# Mutations in a minibinder against Coccolithovirus Rpb6

The target was RNA polymerase Rpb6 from Coccolithovirus.

Target sequence: MYPVQTSSYLTRFELARLAGIVELQLQDNKTSVIDSSKTLHDQAVDIVLNKETDIVIRRILPGDSYEDVSLKTLETSHLKI

Starting binder sequence: NNPKGGPMNMADMERNEKIFDKIAKRLGSSSDKFQIALAAEYLRIFSAGETDIEKKALAFAKRWLKENQ

Predicted complex (target, then binder):
Amino acid sequence: MYPVQTSSYLTRFELARLAGIVELQLQDNKTSVIDSSKTLHDQAVDIVLNKETDIVIRRILPGDSYEDVSLKTLETSHLKI
Amino acid sequence: NNPKGGPMNMADMERNEKIFDKIAKRLGSSSDKFQIALAAEYLRIFSAGETDIEKKALAFAKRWLKENQ
Repeated sequence: MYPVQTSSYLTRFELARLAGIVELQLQDNKTSVIDSSKTLHDQAVDIVLNKETDIVIRRILPGDSYEDVSLKTLETSHLKI
Repeated sequence: NNPKGGPMNMADMERNEKIFDKIAKRLGSSSDKFQIALAAEYLRIFSAGETDIEKKALAFAKRWLKENQ
């Protein structure tokens, strides 16, 4: 198990940033047509929360150091309603 | 405050989570769409180095809820 010096939970701000990135990827690839039940934004949020993408997040620490954490290792259940 | 602008570091994120919770509690909303929209706007104004970030985020949250509820 990797030692995580920061939170083991994905923050709301990290979710918002990742969802924006994934949404742009969906738009650029044109691999998904918006179906009647979901927008591209909603699909992007689900992709992040369900860990359907393999992303490493760089967490900037005070003093300009950083910790790289994988989305798949972070808890996301607190962000689902 | 982030007067020079730039990315939100981990200490910033922890502090801003408390402010976010304060806004969400005050407005009585916890929906996924609201939380993500507010977090995205908060991130934008924080990174841009805007002043009065909490007040601006609250104003955005009120406007968003009016338009989406």

Binding was never measured; all structures and outcomes described here are computational predictions.

## Round 1: p.Ser30Ala

Binder Ser30, a loop residue that grazed target Ile81, was changed to alanine. Predicted binding was indistinguishable from that of the starting sequence, which remained the working design. Ala30 made no stable target contact, suggesting that the hydroxyl had contributed little.

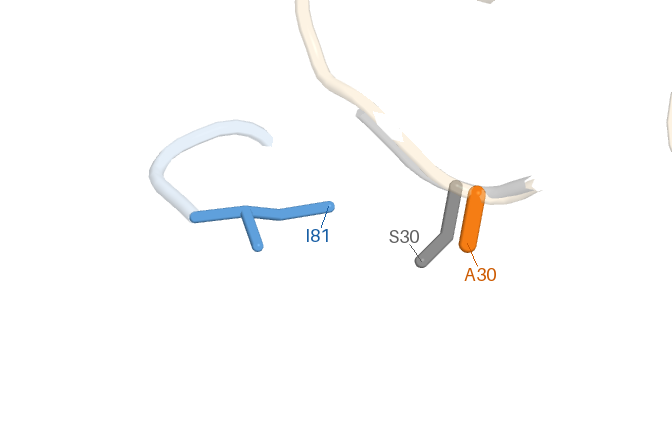
The p.Ser30Ala site and target Ile81, with the old side chain gray, the new one orange and the target blue. Throughout, dashed lines are the polar contacts of just the one model drawn; only those that persist from model to model count as bonds in the text.

## Round 2: p.Met8Val

Valine replaced binder Met8, which rested against target Phe13 from the loop before helix 1. In the model, this made the binder far inferior to the working design, and Met8 was retained. The variant could not be placed reliably on the target. Short, branched valine may lack the reach to cover the aromatic ring.

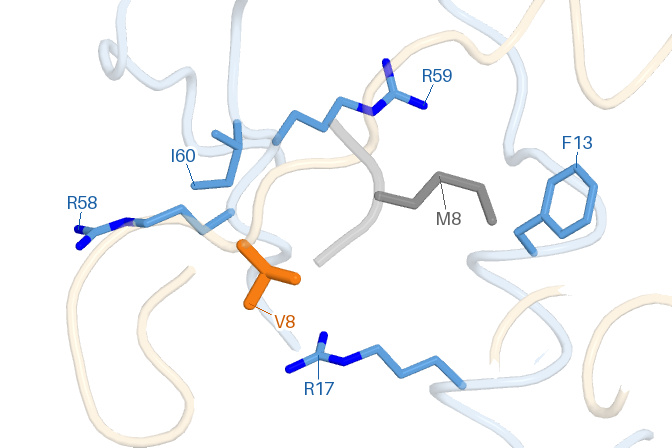
The p.Met8Val variant laid onto the earlier pose, with target Phe13, Arg17, Arg58, Arg59 and Ile60.

## Round 3: p.Arg63Lys

Arg63, in binder helix 3, had no lasting target contact and was changed to lysine. The computed effect on binding was flat, and the mutation was not kept. Lys63 likewise stayed off the target. Binder Asp32 lost its hydrogen bond to the target Ile81 backbone, for no evident reason.

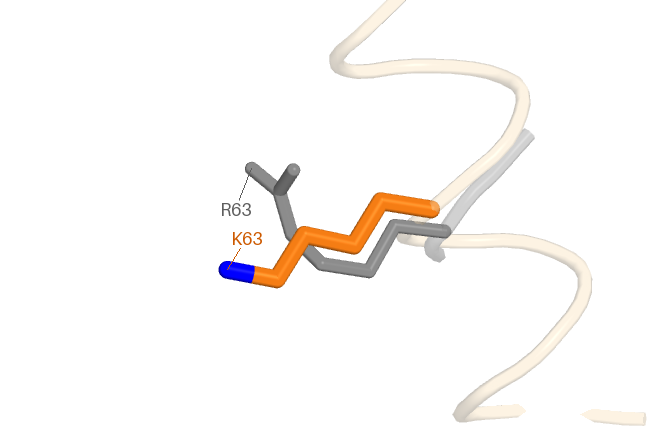
The p.Arg63Lys site, with no target residue near enough to draw.

## Round 4: p.Ala11Lys

Lysine replaced binder Ala11, which lay against target Pro62 from helix 1. The interaction was predicted to be essentially unaffected, so Ala11 stayed. Lys11 still touched Pro62, suggesting room for a longer side chain. The hydrogen bond from binder Asp32 was again lost without apparent cost.

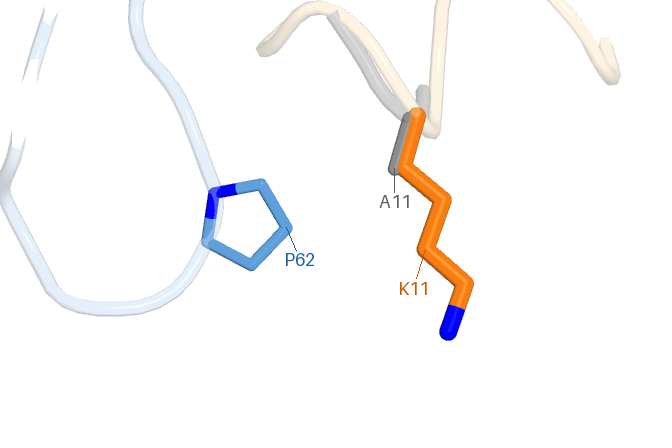
The p.Ala11Lys site with target Pro62.

## Round 5: p.Met10Gln

Met10, in binder helix 1, was changed to glutamine. It had packed against target Thr6, Arg59 and Leu61 and shared a backbone hydrogen bond with target Ile60. The model expected binding to fall, and the mutation was dropped. No dependable arrangement of the complex emerged. Glutamine is close to methionine in size, so its polar amide was the likely liability.

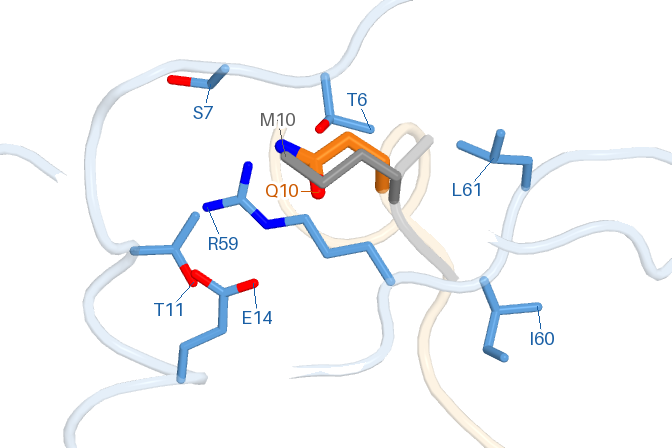
The p.Met10Gln site with target residues including Thr6, Arg59, Ile60 and Leu61.

## Round 6: p.Asp21Ser

Serine replaced Asp21 of binder helix 1, a salt-bridge partner of target Arg12. The variant was expected to roughly equal the working design in binding and was not adopted. Ser21 had no stable contact, and binder Glu17 and Asp32 lost hydrogen bonds to the target backbone. The bridge may have been dispensable because Glu17 also paired with Arg12.

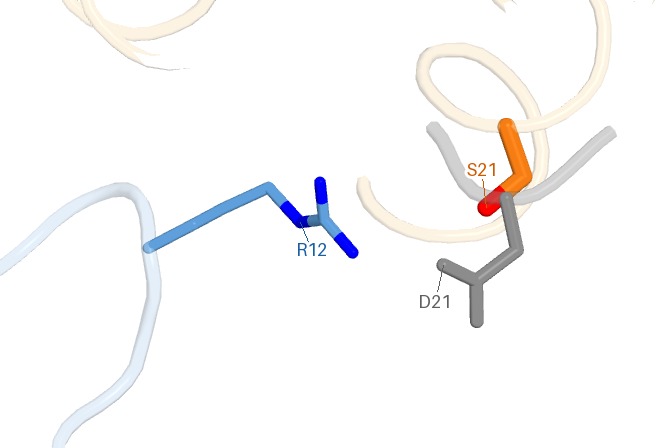
The p.Asp21Ser site with target Arg12.

## Round 7: p.Glu17Phe/p.Ser31Leu

Binder Glu17, in helix 1, became phenylalanine, and loop residue Ser31 became leucine. Glu17 had packed against target Arg12 and Phe13, engaging Arg12 through both a salt bridge and a hydrogen bond to its backbone. Ser31 had only brushed target Ile81.

Set against the working design, the variant was far inferior in predicted binding and was discarded. Its position on the target was uncertain. Phenylalanine cannot supply the carboxylate's polar contacts, a plausible cause, although neither mutation was tested alone.

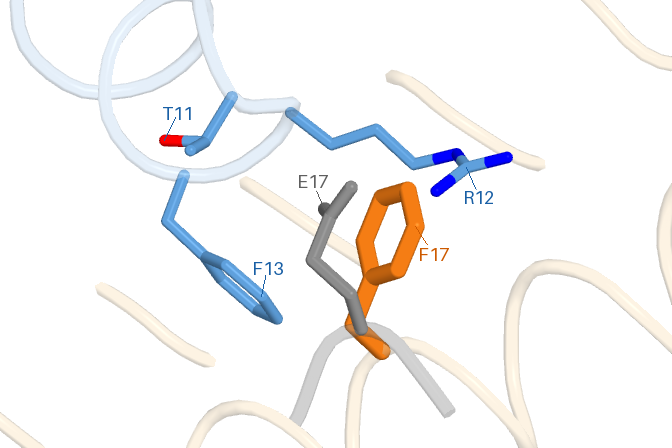
The p.Glu17Phe site, with the variant laid onto the earlier pose beside target Thr11, Arg12 and Phe13.

## Round 8: p.Ser30Gly

Binder Ser30, in marginal contact with target Ile81, was changed to glycine. Modelled binding was on par with the working design, which stood. Gly30 still grazed Ile81. As with alanine, the result suggested that this loop did not need the serine side chain.

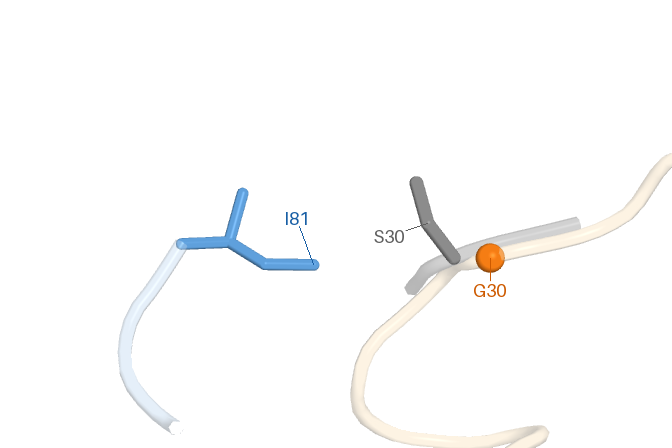
The p.Ser30Gly site with target Ile81.

## Round 9: p.Ala39Arg

Arginine replaced Ala39, which sat against target Arg12 and Phe13 from binder helix 2. The computed outcome was negative for binding, and Ala39 was retained. No reliable bound structure was obtained. A long cationic side chain probably crowded this close approach and may have repelled Arg12.

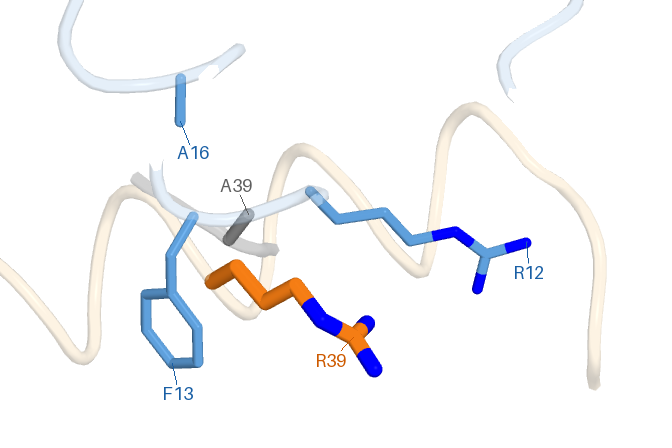
The p.Ala39Arg site with target Arg12, Phe13 and Ala16.

## Round 10: p.Ser47Glu

Ser47, in binder helix 2, had no persistent target contact and was changed to glutamate. Interaction with the target was predicted to be favoured, and the variant became the working design. Glu47 formed a salt bridge with target Arg17. Its length and negative charge probably engaged a partner that serine could not reach.

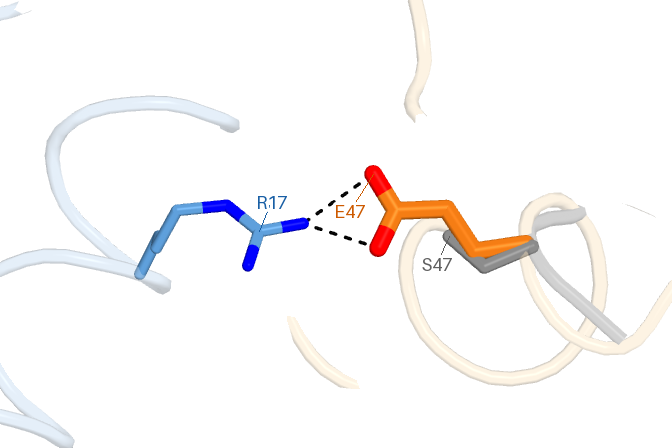
The p.Ser47Glu site with target Arg17.

## Round 11: p.Phe20Leu/p.Asp32Leu

Leucines replaced binder Phe20 in helix 1 and Asp32 in helix 2. Phe20 had packed against target Arg12 and Phe13, while Asp32 had touched target Ile81 and hydrogen-bonded to its backbone. The model expected binding to rise sharply, and both mutations were carried forward.

Leu20 kept the Phe13 contact, and Leu32 lightly touched target Leu15, Val45, Leu49 and Leu79. Binder Gln35 gained packing and a hydrogen bond with target Arg12, and binder Ile36 reached target Ala16, although binder Met10 lost contact with target Leu61. Leucine may suit the hydrophobic patch better than aspartate, and the smaller residue at position 20 may have let helix 2 settle closer. The two contributions could not be separated.

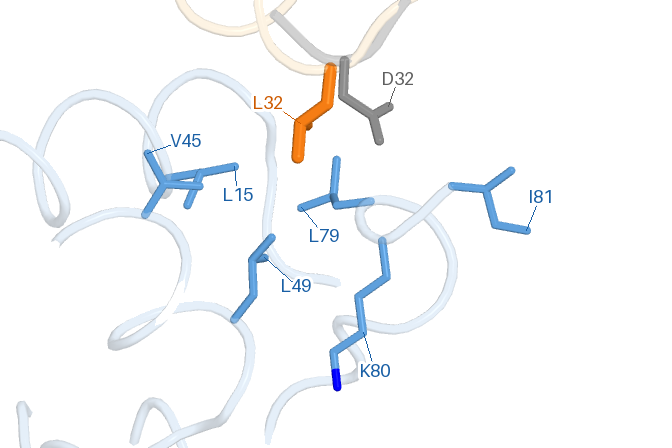
The p.Asp32Leu site with target Leu15, Val45, Leu49, Leu79, Lys80 and Ile81.

## Round 12: p.Tyr42Met

Tyr42, which lay against target Phe13 from binder helix 2, was changed to methionine. The variant was expected to surpass the working design in binding, and replaced it. Met42 kept the Phe13 contact, while binder Met10, Leu20 and Leu43 gained packing against target Leu61, Arg12 and Phe13, respectively. A slimmer, flexible side chain may have allowed a closer fit around the ring.

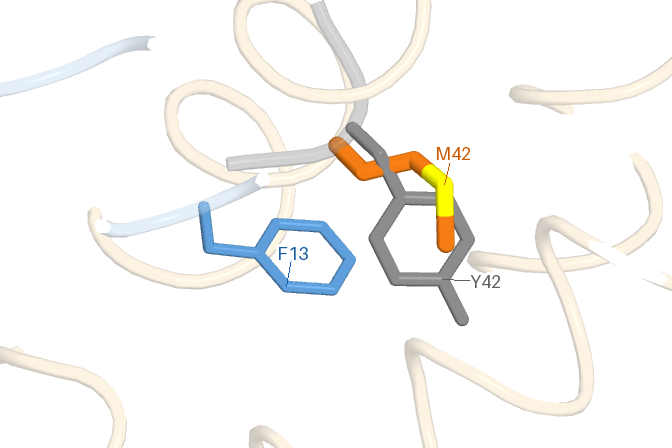
The p.Tyr42Met site with target Phe13.

## Round 13: p.Met10Tyr

Tyrosine replaced binder Met10, which contacted target Thr6, Arg59, Leu61 and the Ile60 backbone. Predicted binding was indistinguishable from the working design, so methionine stayed. Tyr10 kept all of these but Leu61 and added a hydrogen bond to the target Ser7 backbone. Binder Leu32 gained packing with target Leu79, while binder Met13 lost it with target Thr11. The gains and losses may have cancelled.

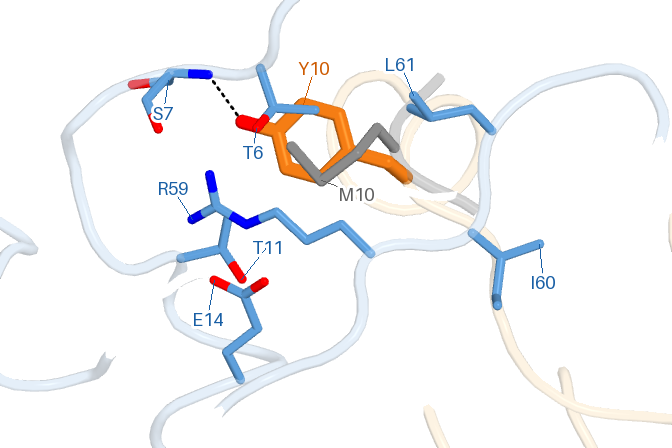
The p.Met10Tyr site with target residues including Thr6, Ser7, Arg59, Ile60 and Leu61.

## Round 14: p.Arg26Glu/p.Ser29Val

Binder Arg26, in helix 1, became glutamate, and Ser29, in the following loop, became valine. Neither had a stable target contact. The pair left modelled binding on par with the working design and was not kept. Both new residues remained off the interface, which probably explains why even a charge reversal was tolerated. Binder Glu17 lost its packing against target Arg12.

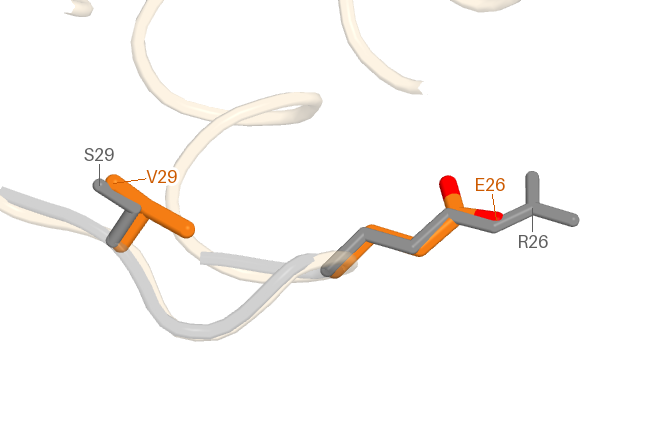
The p.Arg26Glu/p.Ser29Val sites, with no target residue near enough to draw.

## Round 15: p.Asn9Met

Methionine replaced binder Asn9, a loop residue lying against target Ile60 and Leu61. The computed outcome for binding was flat, and Asn9 was retained. Met9 held both contacts and added target Pro62, but this extra packing apparently contributed little.

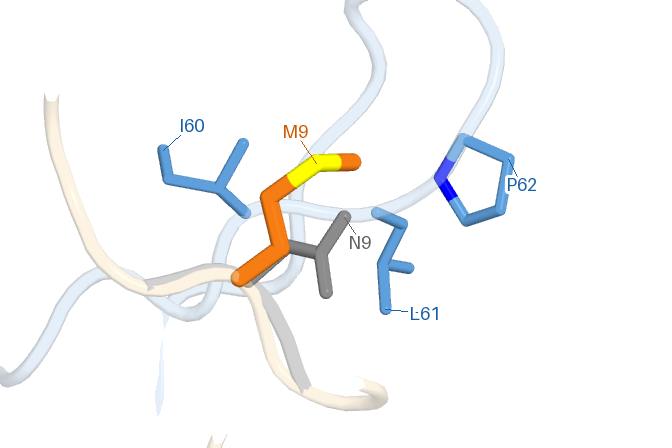
The p.Asn9Met site with target Ile60, Leu61 and Pro62.

## Round 16: p.Met10Phe/p.Leu43Gln

Binder Met10, packed against target Thr6, Arg59 and Leu61, became phenylalanine. Binder Leu43, touching target Phe13 from helix 2, became glutamine. The interaction was predicted to be largely unaffected, and neither mutation was adopted.

Phe10 packed against target Thr6, Ser7, Thr11 and Arg59 and kept the backbone bond to Ile60, while Gln43 hydrogen-bonded to the Phe13 backbone. Binder Met13, Glu17 and Leu20 lost packing with target Thr11, Arg12 and Phe13, respectively. These losses may have offset the new contacts, though the individual effects were unresolved.

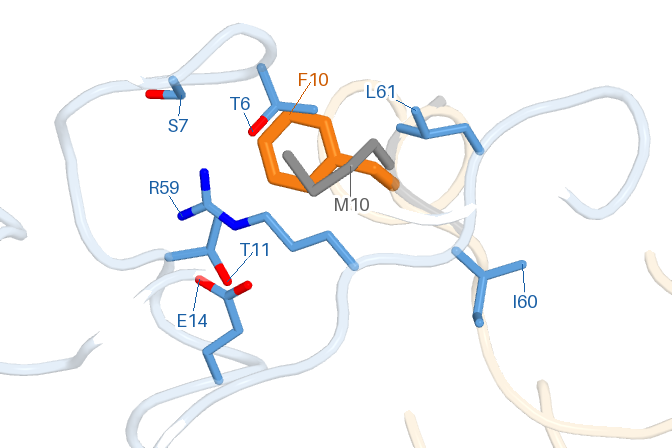
The p.Met10Phe site with target residues including Thr6, Ser7, Thr11, Arg59 and Ile60.

## Final design: p.Phe20Leu/p.Asp32Leu/p.Tyr42Met/p.Ser47Glu

The design from round 12 was the best overall. Its predicted binding far exceeded that of the start, and its interface was modelled with confidence.

Final binder sequence: NNPKGGPMNMADMERNEKILDKIAKRLGSSSLKFQIALAAEMLRIFEAGETDIEKKALAFAKRWLKENQ

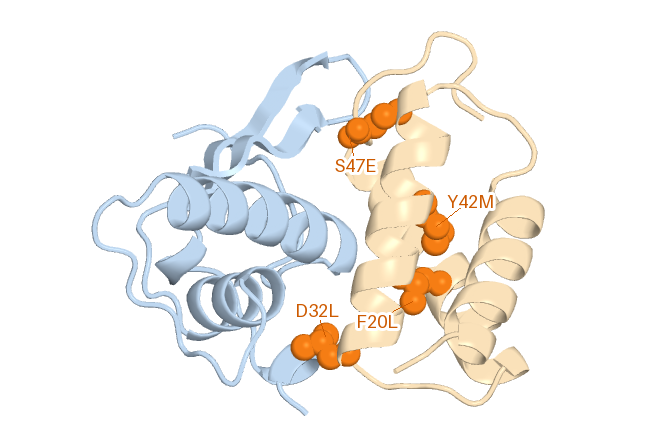
The final complex, with the target pale blue, the binder pale orange and side chains that differ from the start as orange spheres.

## What the predictions favoured

The predictions favoured a largely aliphatic surround for target Phe13, including binder Met8, Met13, Leu20, Ala39, Met42 and Leu43. Position 8 appeared to need reach, and position 39 a small side chain. Binder position 10 paired with the target Ile60 backbone and accepted large, mostly nonpolar residues, whether methionine or an aromatic.

Acidic side chains suited the target's arginines: binder Glu17 and the more dispensable Asp21 at Arg12, and binder Glu47 at Arg17. Binder Gln35 also hydrogen-bonded to Arg12, and binder Lys33 paired with target Asp42, though neither was varied. Nonpolar binder Ile36 and Leu32 faced the patch around target Leu15 and Val45, with Leu32 favoured only as tested, together with Leu20.

The predictions argued against a short, branched residue at binder position 8, a polar amide at 10, a bulky cation at 39 and, less certainly, removal of the carboxylate at 17.